# Nanobody variants against elongation factor Tu from Luteimonas

The binder, a 124-residue nanobody, covered a patch of strands and adjoining loops on elongation factor Tu from Luteimonas, possibly represented here by a single domain. Small and hydrophobic side chains dominated the strands, while the loops added acidic groups. Every structure and effect described here was computed, and none was measured.

Target sequence: MRADIRACVHLRAQSEGGRRSAVFNHYRPNVRFLGTDGEAVATALCALRFDAEGPVEPGSTVAAHLKCEAPVALEDGSAFVLVEGGRDVGGGVVVLPPA

Starting nanobody: QVQLQESGGGLEQAGDSLRLSCAASGLISGILIGGWFRQAPGKEREFVAYIIVSFGRAYYTNSVKGRFTISRDNAKNTVYLQMNSLKPEDTAVYYCARSRSFGGPRVAPLYDYWGQGTQVTVSS

The two are predicted to dock like this:
């Protein structure tokens, strides 16, 4: 079982190719984690829990926690893309607490 | 369309401080990341710092940690780079950039908008 990963998450606006509808807690996209060179280093199915009272609309930026089905080696500032059906629908940056 | 304007560059002595500004105008809705890159003569453009504009969380290349601070003023659509304890090695043209995605915050080709650059020269 892997730790909760805190992150800043943005859903792309529909006009920019994002989702047509909002998401709720337990949203489970594929998450493509990126290295510092921008190349994918791992992909995992992750459940997102948003720090928001209601649905998260396309175009929003919110804090979230990720629980991924596979281990991912991450550091503070690691970037990622949210993928549905091969499409980039959003992204984020890992935000680890201070040591 | 987004336009970026850097300001604040100049000639400084080692140990001095300098603050760069990057004001954004145009269609700024949806910009997620503000970044600074620099390019010394004969070298490739390198990452310096980025900030997540909504969260204010900042990240730096190792050589500037503890000396440089990136910040933002969202009301003015402006990102700053405070450069303290300047070294001759910091001499470069500094470019601000903005991105609409988190896909490569340290990767210059993945930024969407760029300023024209401002020269910072640090003499010993």
């Amino acid at each position: 079982m892997r730790a909760d990963i805190r992150a800043c998450v943005h859903l792309r606006a529909q006009s920019e190719g994002g989702r047509r509808s909002a998401v709720f807690n337990h949203y489970r996209p594929n998450v493509r984690f990126l290295g510092t060179d921008g190349e994918a280093v791992a992909t995992a199915l992750c459940a997102l829990r948003f720090d928001a009272e209601g649905p998260v609309e396309p175009g929003s930026t919110v804090a979230a926690h990720l629980k991924c089905e596979a281990p991912v080696a991450l550091e503070d500032g690691s970037a990622f893309v949210l993928v549905e059906g091969g499409r980039d629908v959003g992204g984020g940056v890992v935000v680890l607490p201070p040591a | 369309q987004v336009q970026l304007q850097e300001s604040g560059g100049g000639l400084e002595q080692a140990g001095d401080s300098l603050r760069l500004s990057c004001a954004a105008s145009g269609l700024i809705s949806g910009i997620l990341i503000g970044g600074w890159f620099r390019q010394a003569p004969g070298k490739e453009r390198e990452f310096v710092a980025y900030i997540i504009v909504s969260f204010g969380r900042a990240y730096y290349t190792n050589s500037v940690k503890g000396r440089f601070t990136i910040s933002r003023d969202n009301a003015k659509n402006t990102v700053y780079l405070q450069m303290n304890s300047l070294k001759p090695e910091d001499t470069a043209v500094y470019y601000c950039a903005r991105s609409r995605s988190f896909g490569g915050p340290r990767v210059a080709p993945l930024y969407d908008y760029w300023g024209q650059g401002t020269q910072v020269t640090v003499s010993s």

Numbering runs sequentially along each chain, without an antibody scheme. Each variant was built on and compared with the incumbent, the best design up to that point.

## 1. Y50N

The binder's Tyr50, in CDR2, hydrogen-bonded to the backbone of target Gly77. Replacing it with asparagine was predicted to weaken binding. The variant could not be placed reliably on the target, so any explanation is tentative, but a short amide may have filled the ring's space poorly.

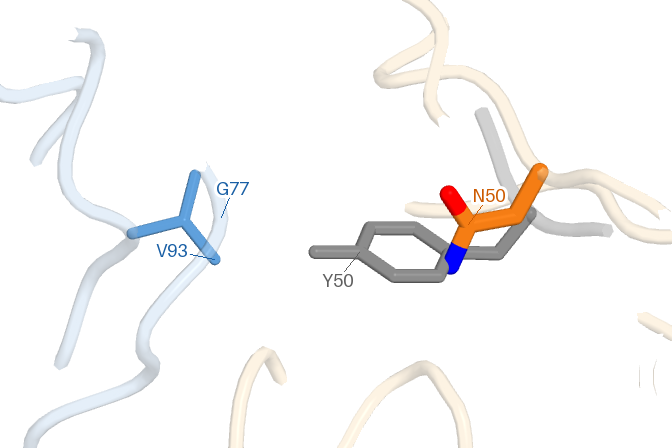
Y50N beside target Gly77 and Val93, with the old side chain gray, the new one orange and target residues blue. Only one of the repeated predictions is pictured each time, with dashes for its possible hydrogen bonds; a bond that most other predictions lack is treated as absent in the text.

## 2. G103R

Gly103 in the binder's CDR3 only grazed target Leu34 and Val81. With arginine there, predicted affinity rose, and the variant became the incumbent. Arg103 made light contact with the same residues and with target Gly38, Ala79 and Asp88. A positive charge near Asp88 plausibly helped, although no firm interaction appeared in this model.

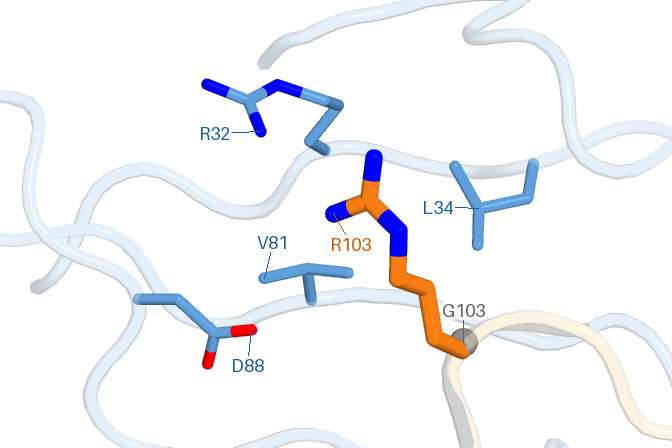
G103R with target Arg32, Leu34, Val81 and Asp88.

## 3. R103I

Isoleucine replaced the binder's new Arg103, which loosely spanned the target from Leu34 to Asp88. The variant ranked far worse. Ile103 settled against Leu34, but that hydrophobic contact apparently could not substitute for arginine's reach and charge. Arg103 stayed.

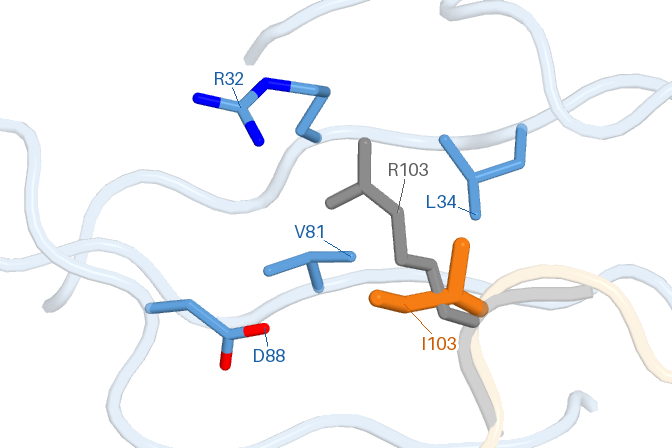
R103I with target Arg32, Leu34, Val81 and Asp88.

## 4. V107E

Val107 of CDR3 rested against target Asp37. Exchanging it for glutamate lowered predicted affinity sharply. Glu107 lay against target Thr36 and Asp37, where like charges probably repelled. Elsewhere, binder Arg103 gained contact with target Leu34, but binder Ile52 lost Cys8 and binder Pro105 lost Ala79.

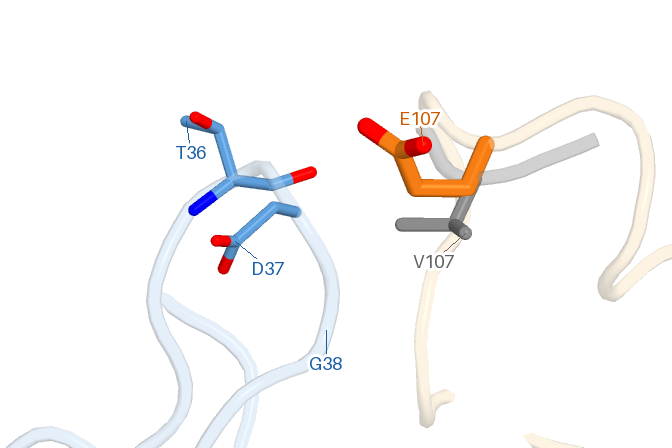
V107E with target Thr36, Asp37 and Gly38.

## 5. Y50F

This replacement removed the hydroxyl from binder Tyr50, the residue hydrogen-bonded to the backbone of target Gly77. The variant came out ahead in the prediction and became the incumbent, carrying Phe50 and Arg103.

Phe50 only brushed target Gly77 and Val93, while binder Arg106 now bonded to the Gly77 backbone. Together with Y50N, this suggested that the ring mattered more than the hydroxyl, whose role another residue could take over.

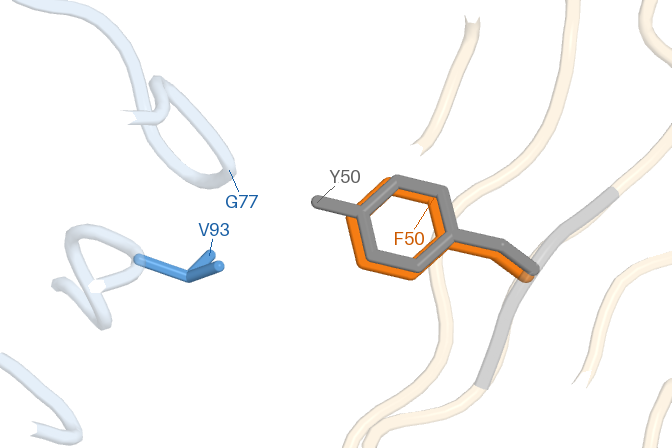
Y50F with target Gly77 and Val93.

## 6. R106S + V107K

In CDR3, Arg106 touched target Thr36 and bonded to the Gly77 backbone, while Val107 met target Asp37. Substituting serine and lysine, respectively, was predicted to weaken binding greatly. Ser106 lost the hydrogen bond and scarcely reached Thr36. Lys107 lay against Thr36 and Asp37 without forming a salt bridge. Either replacement could have caused the decline.

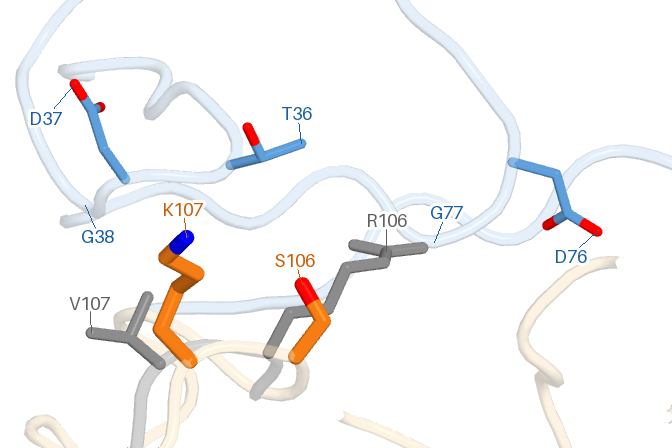
R106S + V107K with target Thr36, Asp37, Gly38, Asp76 and Gly77.

## 7. F50R

The binder's Phe50, in light contact with target Gly77 and Val93, became arginine. Predicted affinity fell steeply. Arg50 made similarly faint contacts, but binder Tyr59 lost its hydrogen bonds to target Asp76 and the Val94 backbone, and binder Arg106 lost its bond to Gly77. A flexible, charged side chain seemed to disrupt neighbors that an aromatic ring accommodated.

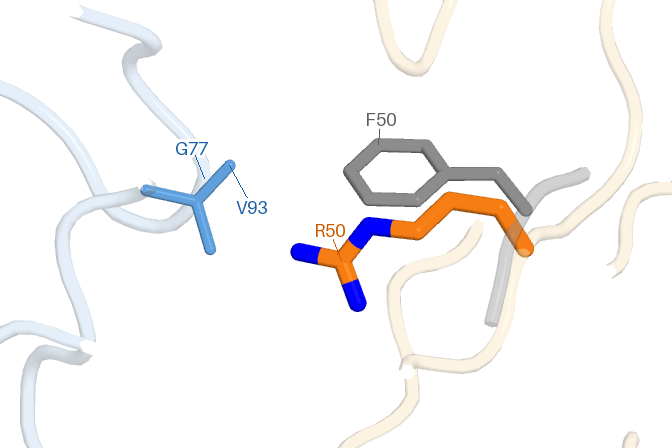
F50R with target Gly77 and Val93.

## 8. S54N + R106Q

Asparagine replaced binder Ser54, which skimmed target Cys8 and Thr61, and glutamine replaced binder Arg106, which engaged Thr36 and the Gly77 backbone. The pair ranked worse than the incumbent. Asn54 kept only a faint contact with Thr61, and Gln106 kept Thr36 but not the hydrogen bond. Losing that bond, as in variant 6, was a plausible cause, though neither variant isolated it.

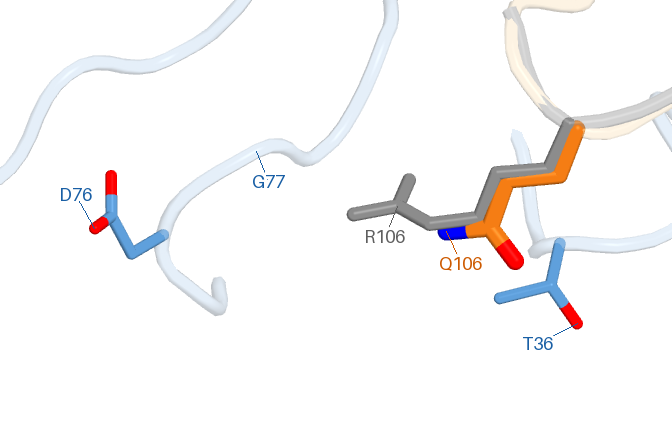
R106Q with target Thr36, Asp76 and Gly77.

## 9. I52L

Ile52 of CDR2 sat against target Cys8 and Val93. Leucine in its place left predicted affinity about the same. Leu52 met the same residues, suggesting that this hydrophobic spot accepted either branching pattern. The incumbent kept Ile52.

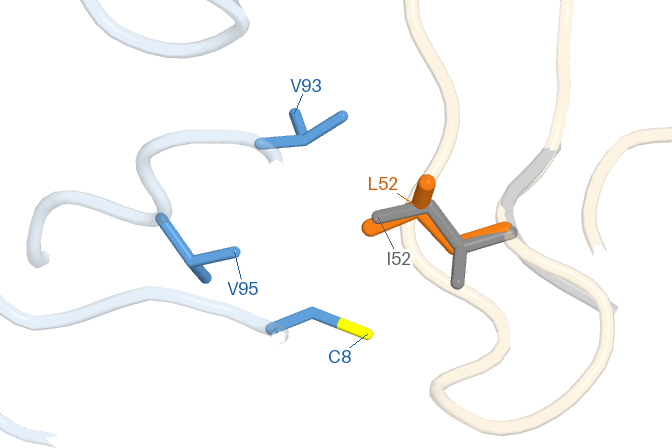
I52L with target Cys8, Val93 and Val95.

## 10. F102R

The ring of Phe102 in CDR3 lay across target Cys8, His10, Gly91, Gly92 and Val93. Changing it to arginine put the variant far behind in the prediction, with no dependable model of the complex. Glycines leave a strand's backbone exposed for a flat ring to cover, and a charged chain was probably ill suited to that surface.

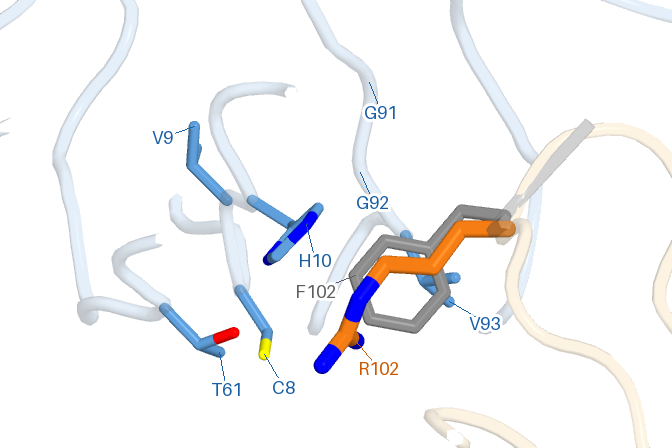
F102R with target Cys8, Val9, His10, Thr61, Gly91, Gly92 and Val93.

## 11. F102P

Proline was next substituted for binder Phe102, which stretched from target Cys8 and His10 to Gly91, Gly92 and Val93. This was predicted to weaken binding severely. Pro102 held only the glycines, although binder Phe50 gained contact with Val93. Proline was probably too small to cover the patch and may also have constrained the loop.

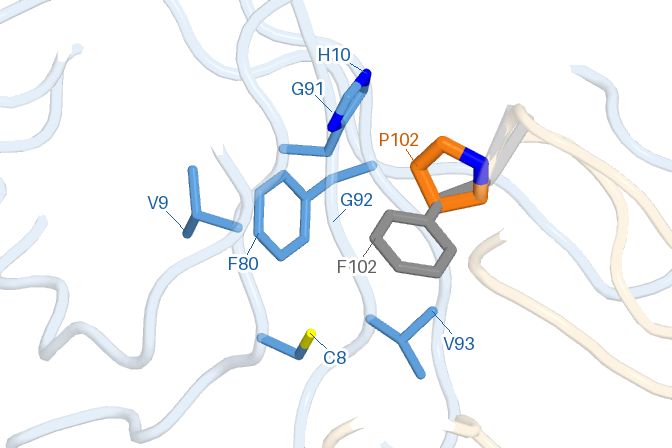
F102P with target Cys8, Val9, His10, Phe80, Gly91, Gly92 and Val93.

## 12. L110E

Leu110 in CDR3, which had no persistent contact with the target, became glutamate. The variant ranked about level with the incumbent and was not carried forward. Glu110 also stayed clear of the target, which likely explained why the added charge mattered so little.

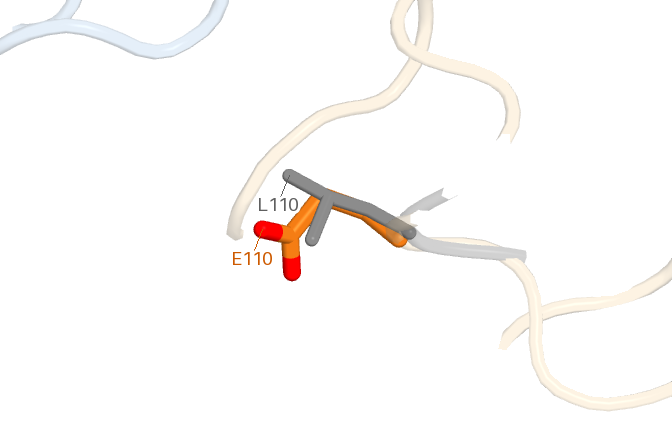
L110E, with no target residue near enough to be drawn.

## 13. I52V + F102K

Valine replaced binder Ile52 and lysine replaced binder Phe102. Both original residues touched target Cys8 and Val93, and Phe102 also covered His10, Gly91 and Gly92. Predicted affinity dropped a long way, and the variant's placement was uncertain. The resemblance to F102R made lysine the likelier cause, but the smaller valine was never tested alone.

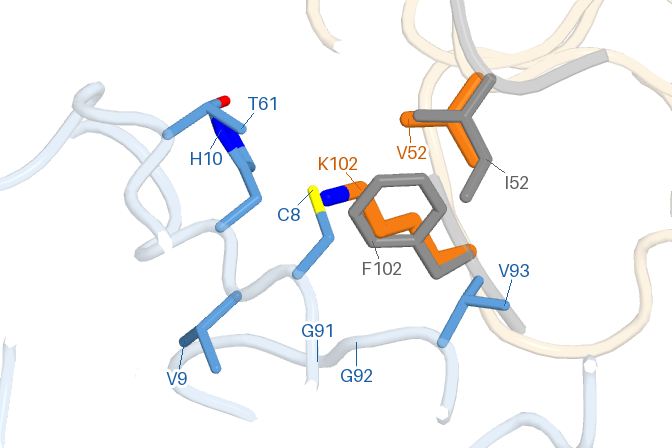
I52V + F102K with target Cys8, Val9, His10, Thr61, Gly91, Gly92 and Val93.

## 14. Y59V

Tyr59 of CDR2 leaned on target Asp76 and Gly77 and hydrogen-bonded to Asp76 and the Val94 backbone. With valine there, the design ranked far worse.

Val59 still touched Asp76 and Gly77, but its side chain could not form hydrogen bonds. Binder Arg106 also lost its hold on Thr36 and Gly77. New contacts from binder Phe50 to target Val93 and binder Phe102 to target Val9 did not compensate. Tyrosine's length and hydroxyl seemed to anchor this side of the interface.

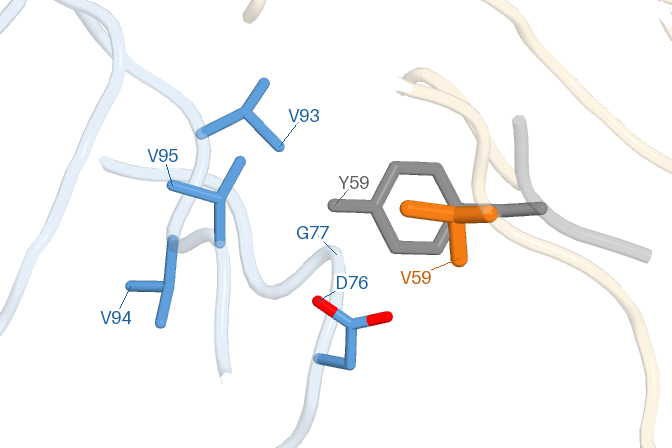
Y59V with target Asp76, Gly77, Val93, Val94 and Val95.

## 15. F55V + P105Y

Phe55 in CDR2 contacted target Cys8 and Ala63, and Pro105 in CDR3 contacted target Ala79. They became valine and tyrosine, respectively, and the variant came out far behind in the prediction. No trustworthy arrangement of the complex emerged. Tyrosine might have crowded Ala79 or altered the loop, but its effect could not be separated from that of Val55.

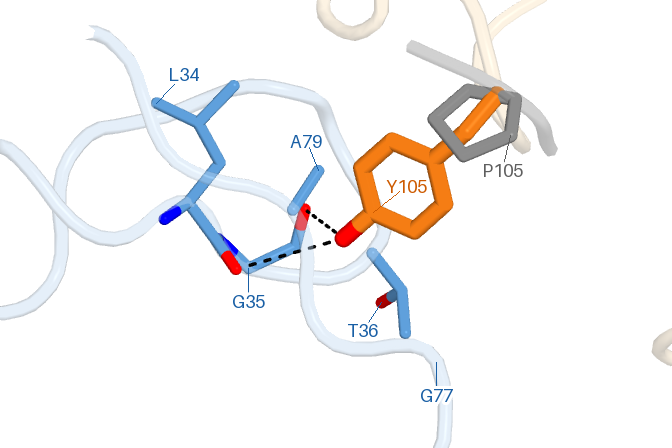
P105Y with target Leu34, Gly35, Thr36, Gly77 and Ala79.

## 16. L32T + F102L

Threonine replaced Leu32 of CDR1, a neighbor of target His10, and leucine replaced binder Phe102 over the patch around Gly91 and Gly92. Predicted affinity fell. Thr32 still met His10, while Leu102 lost Gly91, gained Val9 and kept the ring's other contacts. The decline was milder than with arginine or proline at 102, consistent with leucine being a partial stand-in, though Thr32's share remained unknown.

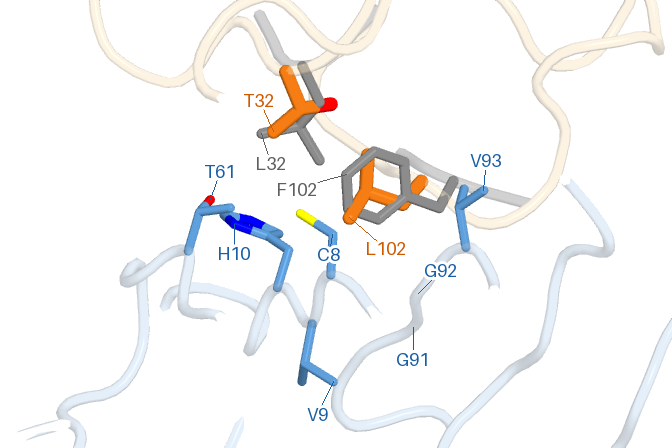
L32T + F102L with target Cys8, Val9, His10, Thr61, Gly91, Gly92 and Val93.

## 17. F55I

Isoleucine took the place of binder Phe55 against target Cys8 and Ala63. The prediction was essentially unchanged, and the incumbent stood. Ile55 touched target Val95 instead, so this position apparently needed neither a ring nor those particular contacts.

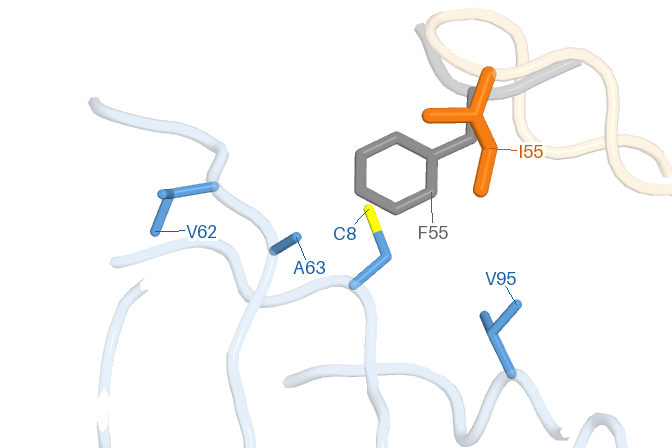
F55I with target Cys8, Val62, Ala63 and Val95.

## 18. F55E + P109G

Glutamate replaced binder Phe55, beside target Cys8 and Ala63, and glycine replaced binder Pro109, which had no lasting target contact. The combination was predicted to strengthen binding and became the incumbent.

Glu55 kept contact with Cys8 and formed a salt bridge with target Arg6, while binder Phe50 settled against Val93. The charge pair was an appealing explanation, but Gly109, though it stayed off the target, could have contributed by loosening CDR3.

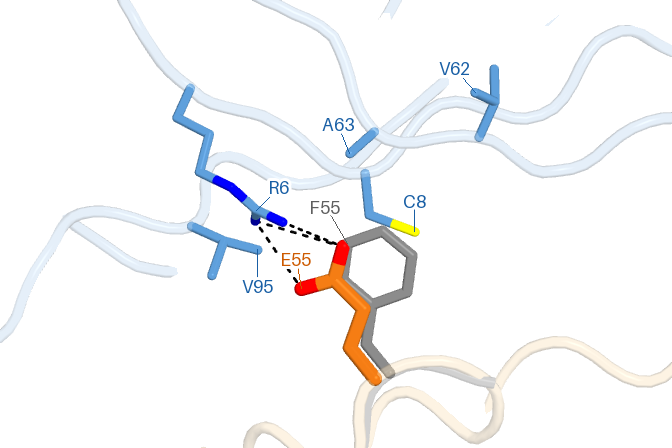
F55E with target Arg6, Cys8, Val62, Ala63 and Val95.

## The final design

The best design overall carried Y50F + F55E + G103R + P109G and ranked far better than the starting nanobody. Its interface was modelled with confidence and included a salt bridge between binder Arg103 and target Asp88.

Final nanobody: QVQLQESGGGLEQAGDSLRLSCAASGLISGILIGGWFRQAPGKEREFVAFIIVSEGRAYYTNSVKGRFTISRDNAKNTVYLQMNSLKPEDTAVYYCARSRSFRGPRVAGLYDYWGQGTQVTVSS

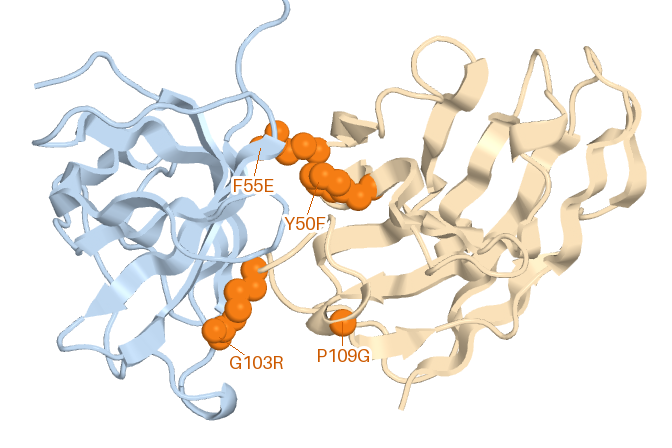
The final complex, with the target pale blue, the binder pale orange and side chains that differ from the start as orange spheres.

## What the target wanted from a binder

The predictions favored a hydrophobic center: binder Phe102 over target Cys8, His10 and Gly91 to Val93, isoleucine or leucine at 52 against Cys8 and Val93, and an aromatic ring at 50, preferably phenylalanine. Beside these, binder Tyr59 supplied hydrogen bonds to target Asp76 and the Val94 backbone.

Around that center, the predictions favored complementary charges, with binder Arg103 near target Asp88 and, less certainly, binder Glu55 near target Arg6. Binder Arg57 paired with target Asp76 but was never varied. Keeping binder Arg106 at the Gly77 backbone, Pro105 at Ala79 and Leu32 at His10 also looked prudent, although these were only changed in pairs.

The predictions disfavored a positive charge or proline at binder position 102, asparagine or arginine at 50, valine at 59, isoleucine at 103, and glutamate at 107 beside target Asp37.